A leucine on a short helical turn lay at the heart of the binding site, with a longer helix and a proline-rich loop nearby. The target was a bacterial DUF222 domain-containing protein, possibly a single domain of it, and the binder was a nanobody. Every structure and every verdict on binding came from computation, and none was measured.

Target sequence: MVEYLIDRRGGFTGLPASGTCTDQSLDPEARRALDGLLDSPGSLPDDPGADRFTYTVTRVSGSARTTRAIPESLLPDAVRQVVKEQI

Starting nanobody: DVQLVESGGGLVQAGGSLGLSCAASGTISSINYMGWYRQAPGKQREMVATSSSGGSTYYADSAKGRFTISRDNAKNTVYLQMNSLKPEDTAVYYCNYFGLSSGAPNKNYWGQGTQVTVSS

The predicted pose of the binder on its target:
């Protein structure tokens, strides 16, 4: 099983938020997009502007971990929807 | 190896509507993002809206509630419906294509831009 740990920072309030999803909870197209973003050999386009959310995604597969900052505009909707604010 | 053909744009009075379209052709990545950016004179280019090949959409705050992005995957074409236009929406609007490639650099292409002018 592959797990994805999603960490969100920034925005207007600055409140931290996090969530998790797995290769079994994501539809195949969302998983392929997320894995493609994590494994991309080049830099990703940035979201321009102030007060943007910053997402950090960590993929955990056995002992392997891959962490990458991914712009909000490139995240699949299903991944963004798992994120909940921490109180 | 991706070509973008933009259409739409023009002059409209405040409160009016305009539609933009952008068709991509060539070697289209299975995972790609198409959308619209804009640049007003003296300002930085800003994202307006994007649509992924998987059906996800993303809107800048300035576009939410007024603009709608939609996509026809069979035609590799993205559409931007702009309603309730304001003078501050005046800008050159650029189509963007960003494709993920397995084992190769990502592809990033821009259209030539189309002028949208909203008169008060």
């Amino acid at each position: 099983m592959v797990e994805y740990l999603i960490d969100r920072r920034g925005g207007f309030t600055g409140l931290p938020a996090s969530g998790t999803c797995t290769d079994q909870s994501l539809d195949p197209e969302a998983r392929r997009a997320l894995d493609g973003l994590l494994d991309s050999p080049g830099s990703l386009p940035d979201d321009p502007g102030a007060d943007r959310f910053t997402y950090t995604v960590t993929r955990v597969s056995g002992s392997a971990r891959t962490t990458r900052a991914i712009p909000e505009s490139l995240l699949p909707d299903a991944v963004r929807q798992v994120v909940k604010e921490q109180i | 190896d991706v070509q973008l053909v933009e259409s739409g744009g023009g002059l409209v009075q405040a409160g009016g509507s305009l539609g933009l379209s952008c068709a991509a052709s060539g070697t289209i990545s299975s995972i790609n993002y198409m959308g619209w950016y804009r640049q007003a004179p003296g300002k930085q280019r800003e994202m307006v809206a994007t649509s992924s090949s998987g059906g996800s959409t993303y809107y800048a705050d300035s576009a939410k509630g007024r603009f709608t992005i939609s996509r026809d995957n069979a035609k590799n074409t993205v559409y931007l419906q702009m309603n309730s236009l304001k003078p501050e929406d005046t800008a050159v609007y650029y189509c963007n294509y960003f494709g993920l490639s397995s084992g190769a650099p990502n592809k990033n292409y821009w259209g030539q831009g189309t002028q949208v002018t909203v008169s008060s």

Residues were numbered sequentially along each chain, not by an antibody scheme. The leucine, target L74, was met by binder Y33 in CDR1 and F98 in CDR3. Binder L100 lay against target G36 and L37 on the longer helix, while CDR2 reached target residues from E72 to R80. Each design was made from, and compared with, the best sequence so far, called the parent sequence.

Y58G, in CDR2, was predicted to make binding weaker. The tyrosine had hydrogen-bonded to target R52 and E72 and rested against E72 and S73. Glycine has no side chain to do either job, a likely reason for the loss, although the variant could not be placed on the target reliably.

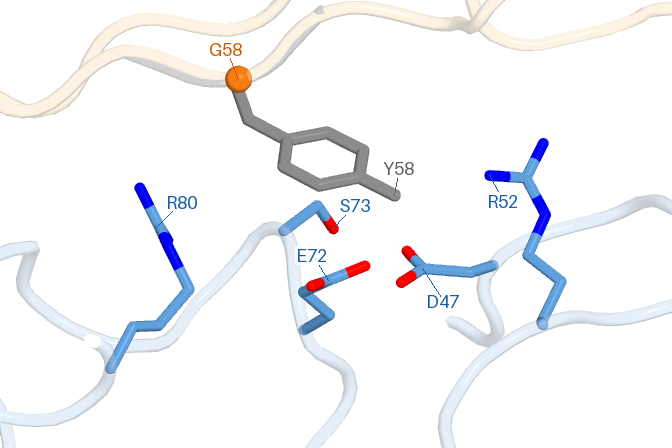
Y58G is laid onto the parent pose near target D47, R52, E72, S73 and R80, with the old side chain gray, the new residue orange and the target residues blue. In every panel, a dashed line is a polar contact in that particular model; some don't hold up in repeat predictions, and the text doesn't count them.

Given S53N, also in CDR2, the model expected improved binding. The serine had only grazed target E29, and the asparagine held no steady contact, so local contacts did not explain the gain. Elsewhere, binder M47 met target S73 and binder N106 bonded to the backbone of target G42, while binder S56 stopped packing against target D77. S53N entered the parent sequence.

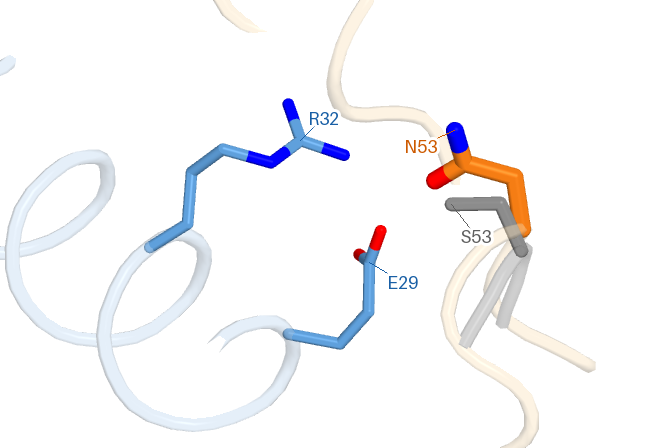
S53N is shown with target E29 and R32.

The model suggested that L100I, in CDR3, left affinity far lower than before. The leucine had fitted against target G36 and L37, where the glycine leaves the helix surface open. Isoleucine is equally hydrophobic but branches nearer the backbone, and that shape may have suited the surface poorly. No dependable pose was available to confirm this.

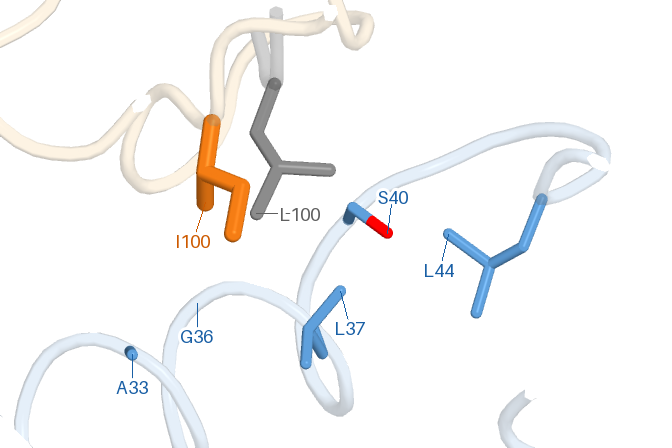
L100I is shown with target A33, G36, L37, S40 and L44.

On the next prediction, S56F in CDR2 made binding stronger. The serine had touched target P76 and bonded to the backbone of D77. The phenylalanine kept P76 and reached across to target E29 and A30. Burying a ring there plausibly outweighed the loss of the serine's bond, of the backbone bond from binder T57 to target R80, and of binder I31's contact with target A33. S56F was carried forward with S53N.

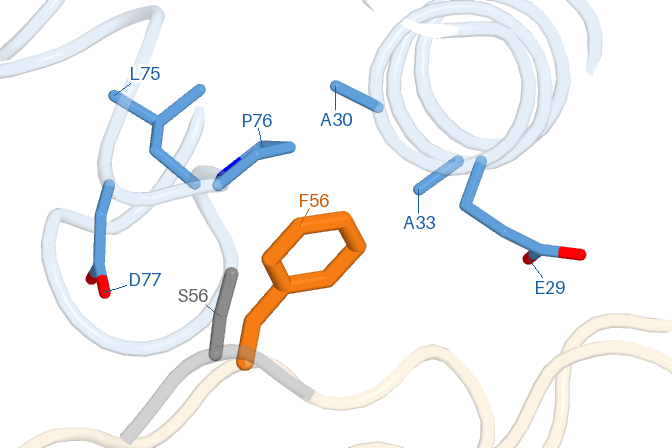
S56F is shown with target E29, A30, A33, L75, P76 and D77.

With G54Y in CDR2, the model expected greatly diminished binding. The glycine had scarcely reached target E29, whereas the tyrosine lay against E29 and A33. However, binder F56 exchanged target E29 for D77, binder S30 lost its backbone bond to target R32, and binder M47 left target S73. The added bulk, or the loss of glycine's flexibility, may have unsettled the surrounding interface.

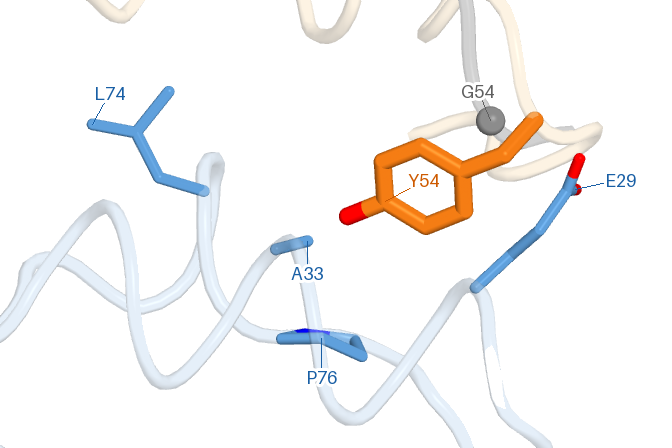
G54Y is shown with target E29, A33, L74 and P76.

F56Y left the modelled affinity lower than that of the parent sequence. The ring still contacted target E29, A30 and P76, and its new hydroxyl bonded to target D27 and the backbone of A30. These contacts gave no evident reason for the decline. Possibly the bonds did not repay the cost of taking the hydroxyl out of water.

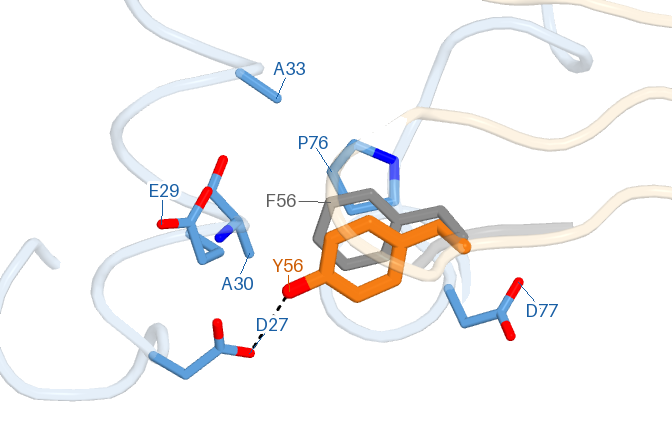
F56Y is shown with target D27, E29, A30 and P76.

Together, S30W in CDR1 and N108F in CDR3 were predicted to weaken binding. The backbone bond from binder S30 to target R32 gave way to tryptophan packing on the same arginine. Binder N108 had lacked a steady partner, and the phenylalanine found target P45. The extra aromatic contact may not have made up for the lost bond, but neither mutation was tested alone.

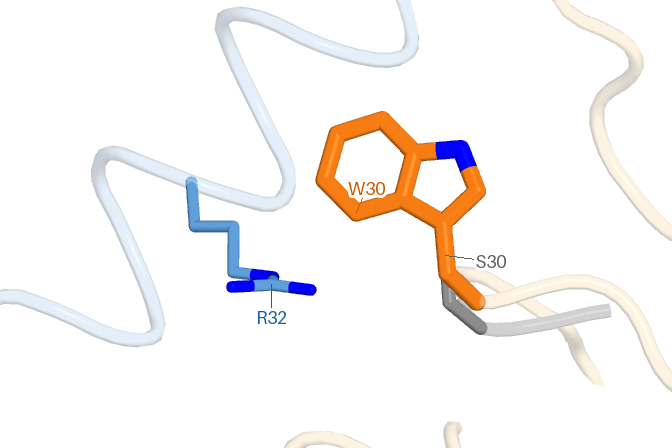
S30W is shown with target R32.

Given F56S and Y58A, the model expected sharply diminished binding. The two CDR2 rings had covered different patches, F56 at target E29, A30 and P76, and Y58 at target E72 and S73. With small side chains in both places, no reliable pose emerged. The result agreed with the earlier single mutations at these positions, though the loss could not be apportioned.

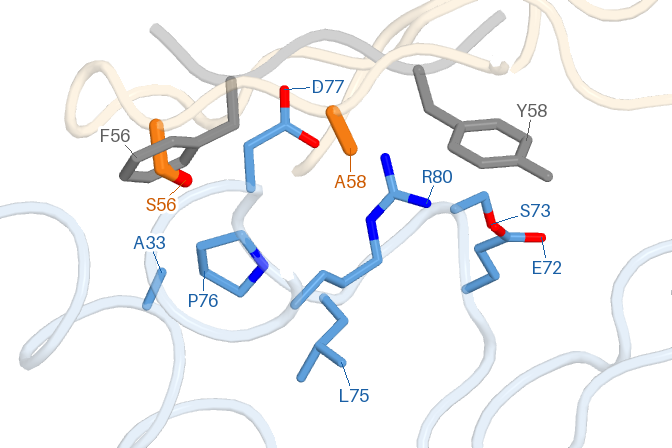
F56S and Y58A are shown with target A33, E72, S73, P76 and R80.

The model suggested that Y58V left affinity much lower. Valine is hydrophobic, but it is short and cannot reproduce the tyrosine's hydrogen bond to target E72 or its broad contact with E72 and S73. The variant's placement was uncertain. Taken with glycine and alanine, it implied that this position needed the ring's reach, its hydroxyl, or both.

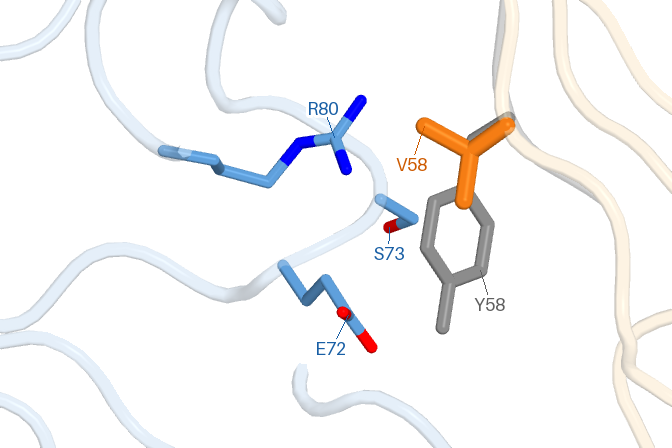
Y58V is shown with target E72, S73 and R80.

As predicted by the model, F98Y in CDR3 made binding far weaker. The ring stayed against target L44, P45 and L74, and the hydroxyl bonded to the backbone of target S43. Meanwhile binder N106 lost its own bond to that backbone, along with its bond and packing at target G42. The hydroxyl appeared to compete with N106, so that a new polar contact came at the expense of an existing network.

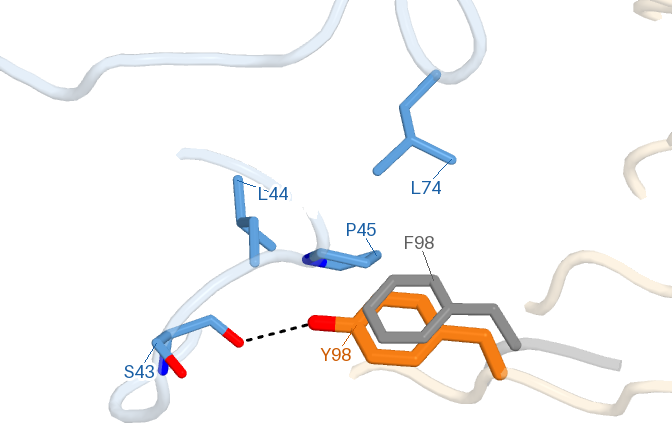
F98Y is shown with target S43, L44, P45 and L74.

For G54K combined with F98E, the model expected severely diminished binding. Binder G54 had been at the fringe of target E29, and F98 had covered the nonpolar target residues L44, P45 and L74. A carboxylate would probably be costly to bury there, while lysine would remove glycine's conformational freedom. The design gave no trustworthy pose, and either mutation could have contributed.

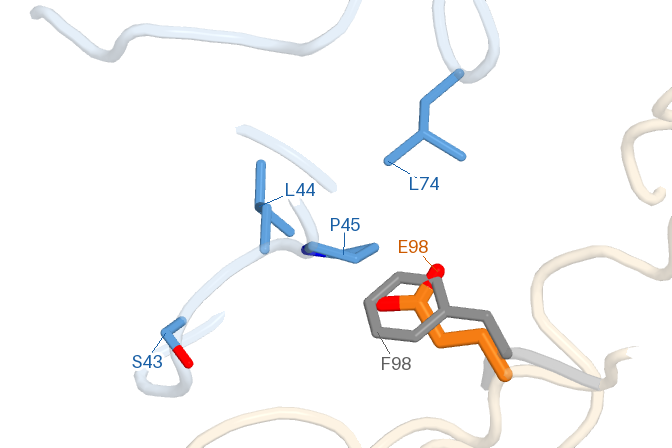
F98E is laid onto the parent pose beside target S43, L44, P45 and L74.

T57Y in CDR2 and S102I in CDR3 left the computed affinity lower than before. Like the threonine, the tyrosine only brushed target D77 and R80. The isoleucine skimmed target D39 and P41, where the serine had skimmed P41 alone. Binder Y58 gained contact with target R80, and nothing in the contacts clearly explained the loss. Both larger side chains seemed to add hydrophobic surface with little to cover it.

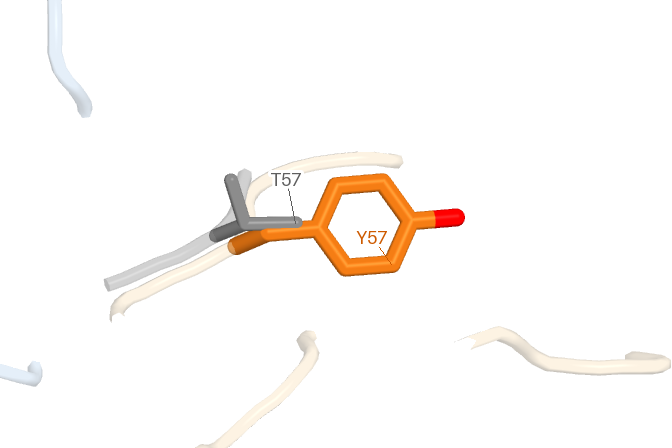
T57Y is shown with no target residue close enough to be drawn.

Y33F, in CDR1, was predicted to make binding weaker. The tyrosine had rested on target L74 and hydrogen-bonded to its backbone. The phenylalanine kept the packing and added target L37, but had no hydroxyl to form the bond. In this parent sequence, the bond was apparently worth more than the extra nonpolar contact.

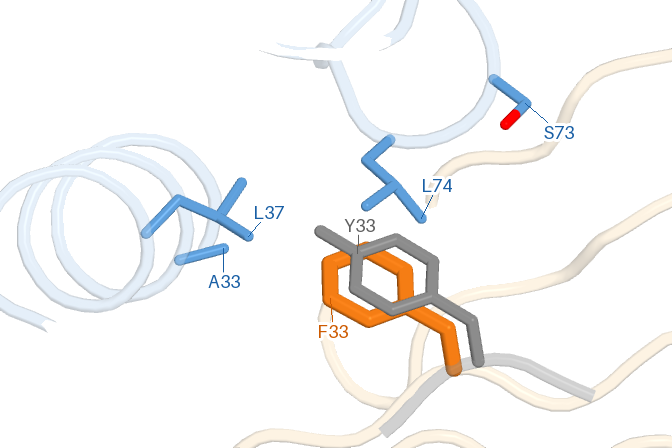
Y33F is shown with target A33, L37, S73 and L74.

Given F56W, the model expected diminished binding. The larger ring kept target A30 and P76, left E29, and spread onto A33, L75 and D77. Binder I31 and T57 regained their contacts with target A33 and R80, but binder S30 lost its bond to target R32 and binder N106 lost its hold on target G42. Making room for tryptophan may have disturbed the other loops. Phenylalanine remained the best fit among the residues tried here.

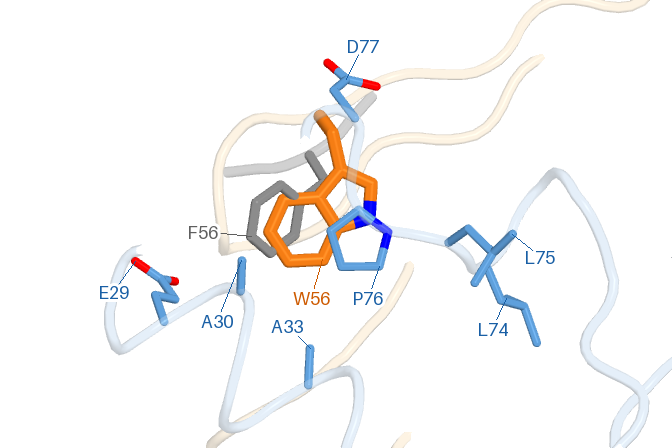
F56W is shown with target E29, A30, A33, L75, P76 and D77.

The model suggested that S52Y in CDR2 with F98L in CDR3 left affinity far higher than before. Binder S52 had made no lasting contact, whereas the tyrosine lay against target E29 and A33 and bonded to both the side chain and the backbone of E29. The leucine retained target L44 and P45 but gave up L74.

The pose also shifted. Binder Y33 gained target L37, framework Y37 and M47 moved from target P48 to P45 and D47 respectively, and binder F56 released target E29. The tyrosine may have supplied a new anchor while the smaller leucine let the nanobody settle differently, but their effects were not separated. Both mutations joined the parent sequence.

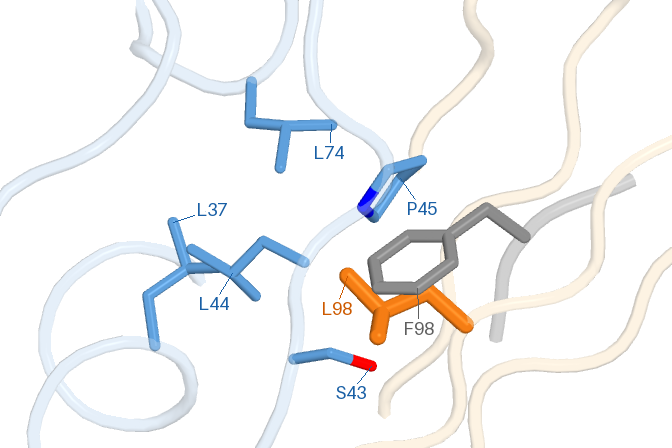
F98L is shown with target L37, S43, L44, P45 and L74.

G54K in CDR2 with N96T in CDR3 made the predicted binding far weaker. The glycine had lain just within reach of target E29, and the asparagine had packed against target P45. The variant had no dependable pose. Every design that replaced G54 had fared badly, which hinted at a need for glycine, although the branched threonine could also have disturbed the contact with P45.

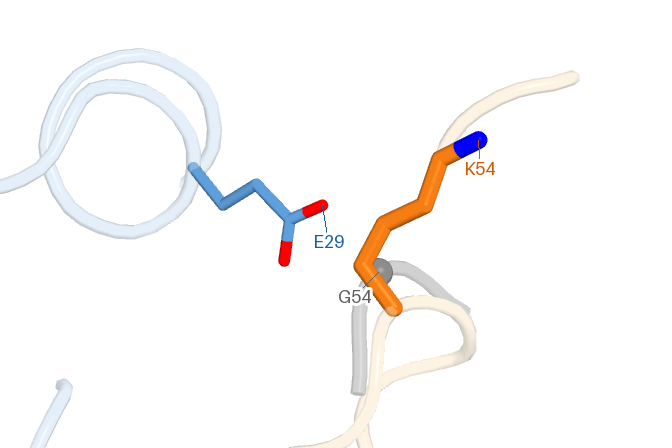
G54K is shown with target E29.

Given Y33F in the updated parent sequence, the model expected essentially unaltered binding. Both rings contacted target L37 and L74, and the bond to the L74 backbone was again lost. The contacts did not show why this now cost so little, though support from binder Y52 or the shifted pose may have made the bond dispensable. The tyrosine was retained.

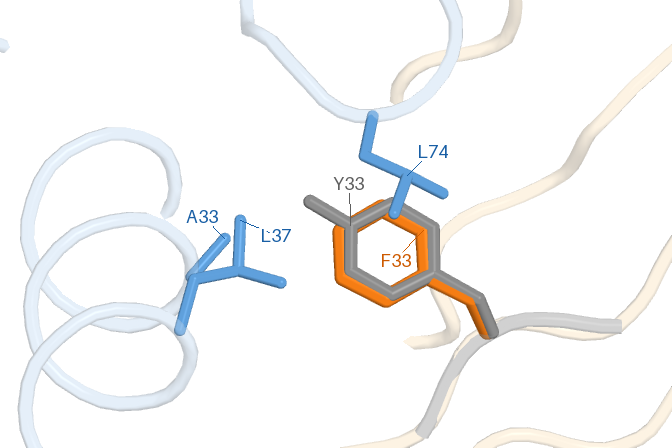
Y33F is shown with target A33, L37 and L74.

The model suggested that N96V and N108Q, both in CDR3, left affinity far lower. Binder N96 had rested against target P45, and in this parent sequence N108 hydrogen-bonded to target S43. Valine replaces an amide with a branched nonpolar group, and glutamine moves an amide one carbon outward. Either could have spoiled the fit to the target loop, but the variant could not be placed with confidence.

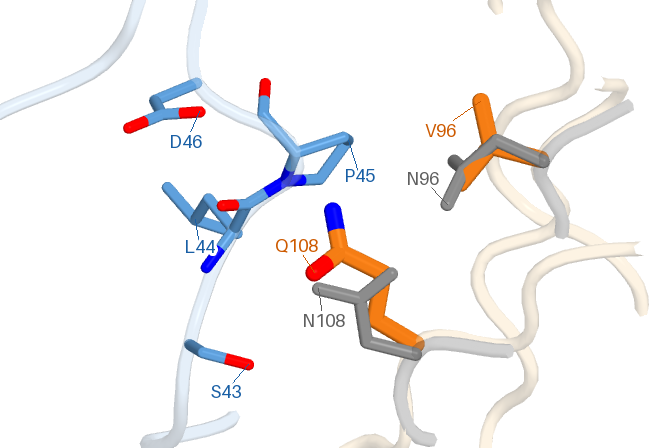
N96V and N108Q are laid onto the parent pose beside target S43, L44, P45 and D46.

The best design overall carried S52Y, S53N, S56F and F98L. It was predicted to bind far better than the starting nanobody, and its interface was modelled with confidence.

Final nanobody: DVQLVESGGGLVQAGGSLGLSCAASGTISSINYMGWYRQAPGKQREMVATSYNGGFTYYADSAKGRFTISRDNAKNTVYLQMNSLKPEDTAVYYCNYLGLSSGAPNKNYWGQGTQVTVSS

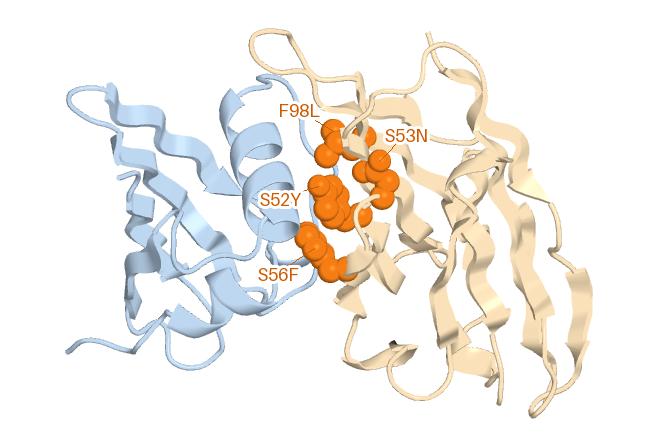
The final complex is shown with the target pale blue, the binder pale orange and the side chains that differ from the start as orange spheres.

Against this target, the predictions favored a binder with an aromatic CDR2. That meant tyrosine at position 58 for target E72 and S73, phenylalanine at 56 between target A33 and P76, and tyrosine at 52 for target E29, the last supported only together with leucine at 98. Asparagine at 53 helped for reasons the contacts left unclear. A ring at binder position 33 covered target L37 and L74, and the value of its hydroxyl depended on the surrounding sequence. In CDR3, the predictions favored leucine at 98 for target L44 and P45 and leucine at 100 for target G36 and L37. Binder asparagines 96, 106 and 108, with the CDR3 backbone, held the target stretch from D39 to P45.

The predictions disfavored small residues at binder position 58, isoleucine at 100, tyrosine at 98, and tyrosine or tryptophan in place of F56. They also disfavored replacing G54 and, on the evidence of paired mutations only, placing a charge at 98, altering N96 and N108, or adding bulk at 30, 57 and 102. Extra contacts alone did not ensure better predicted binding, particularly when they came with the loss of existing hydrogen bonds to the target's loop.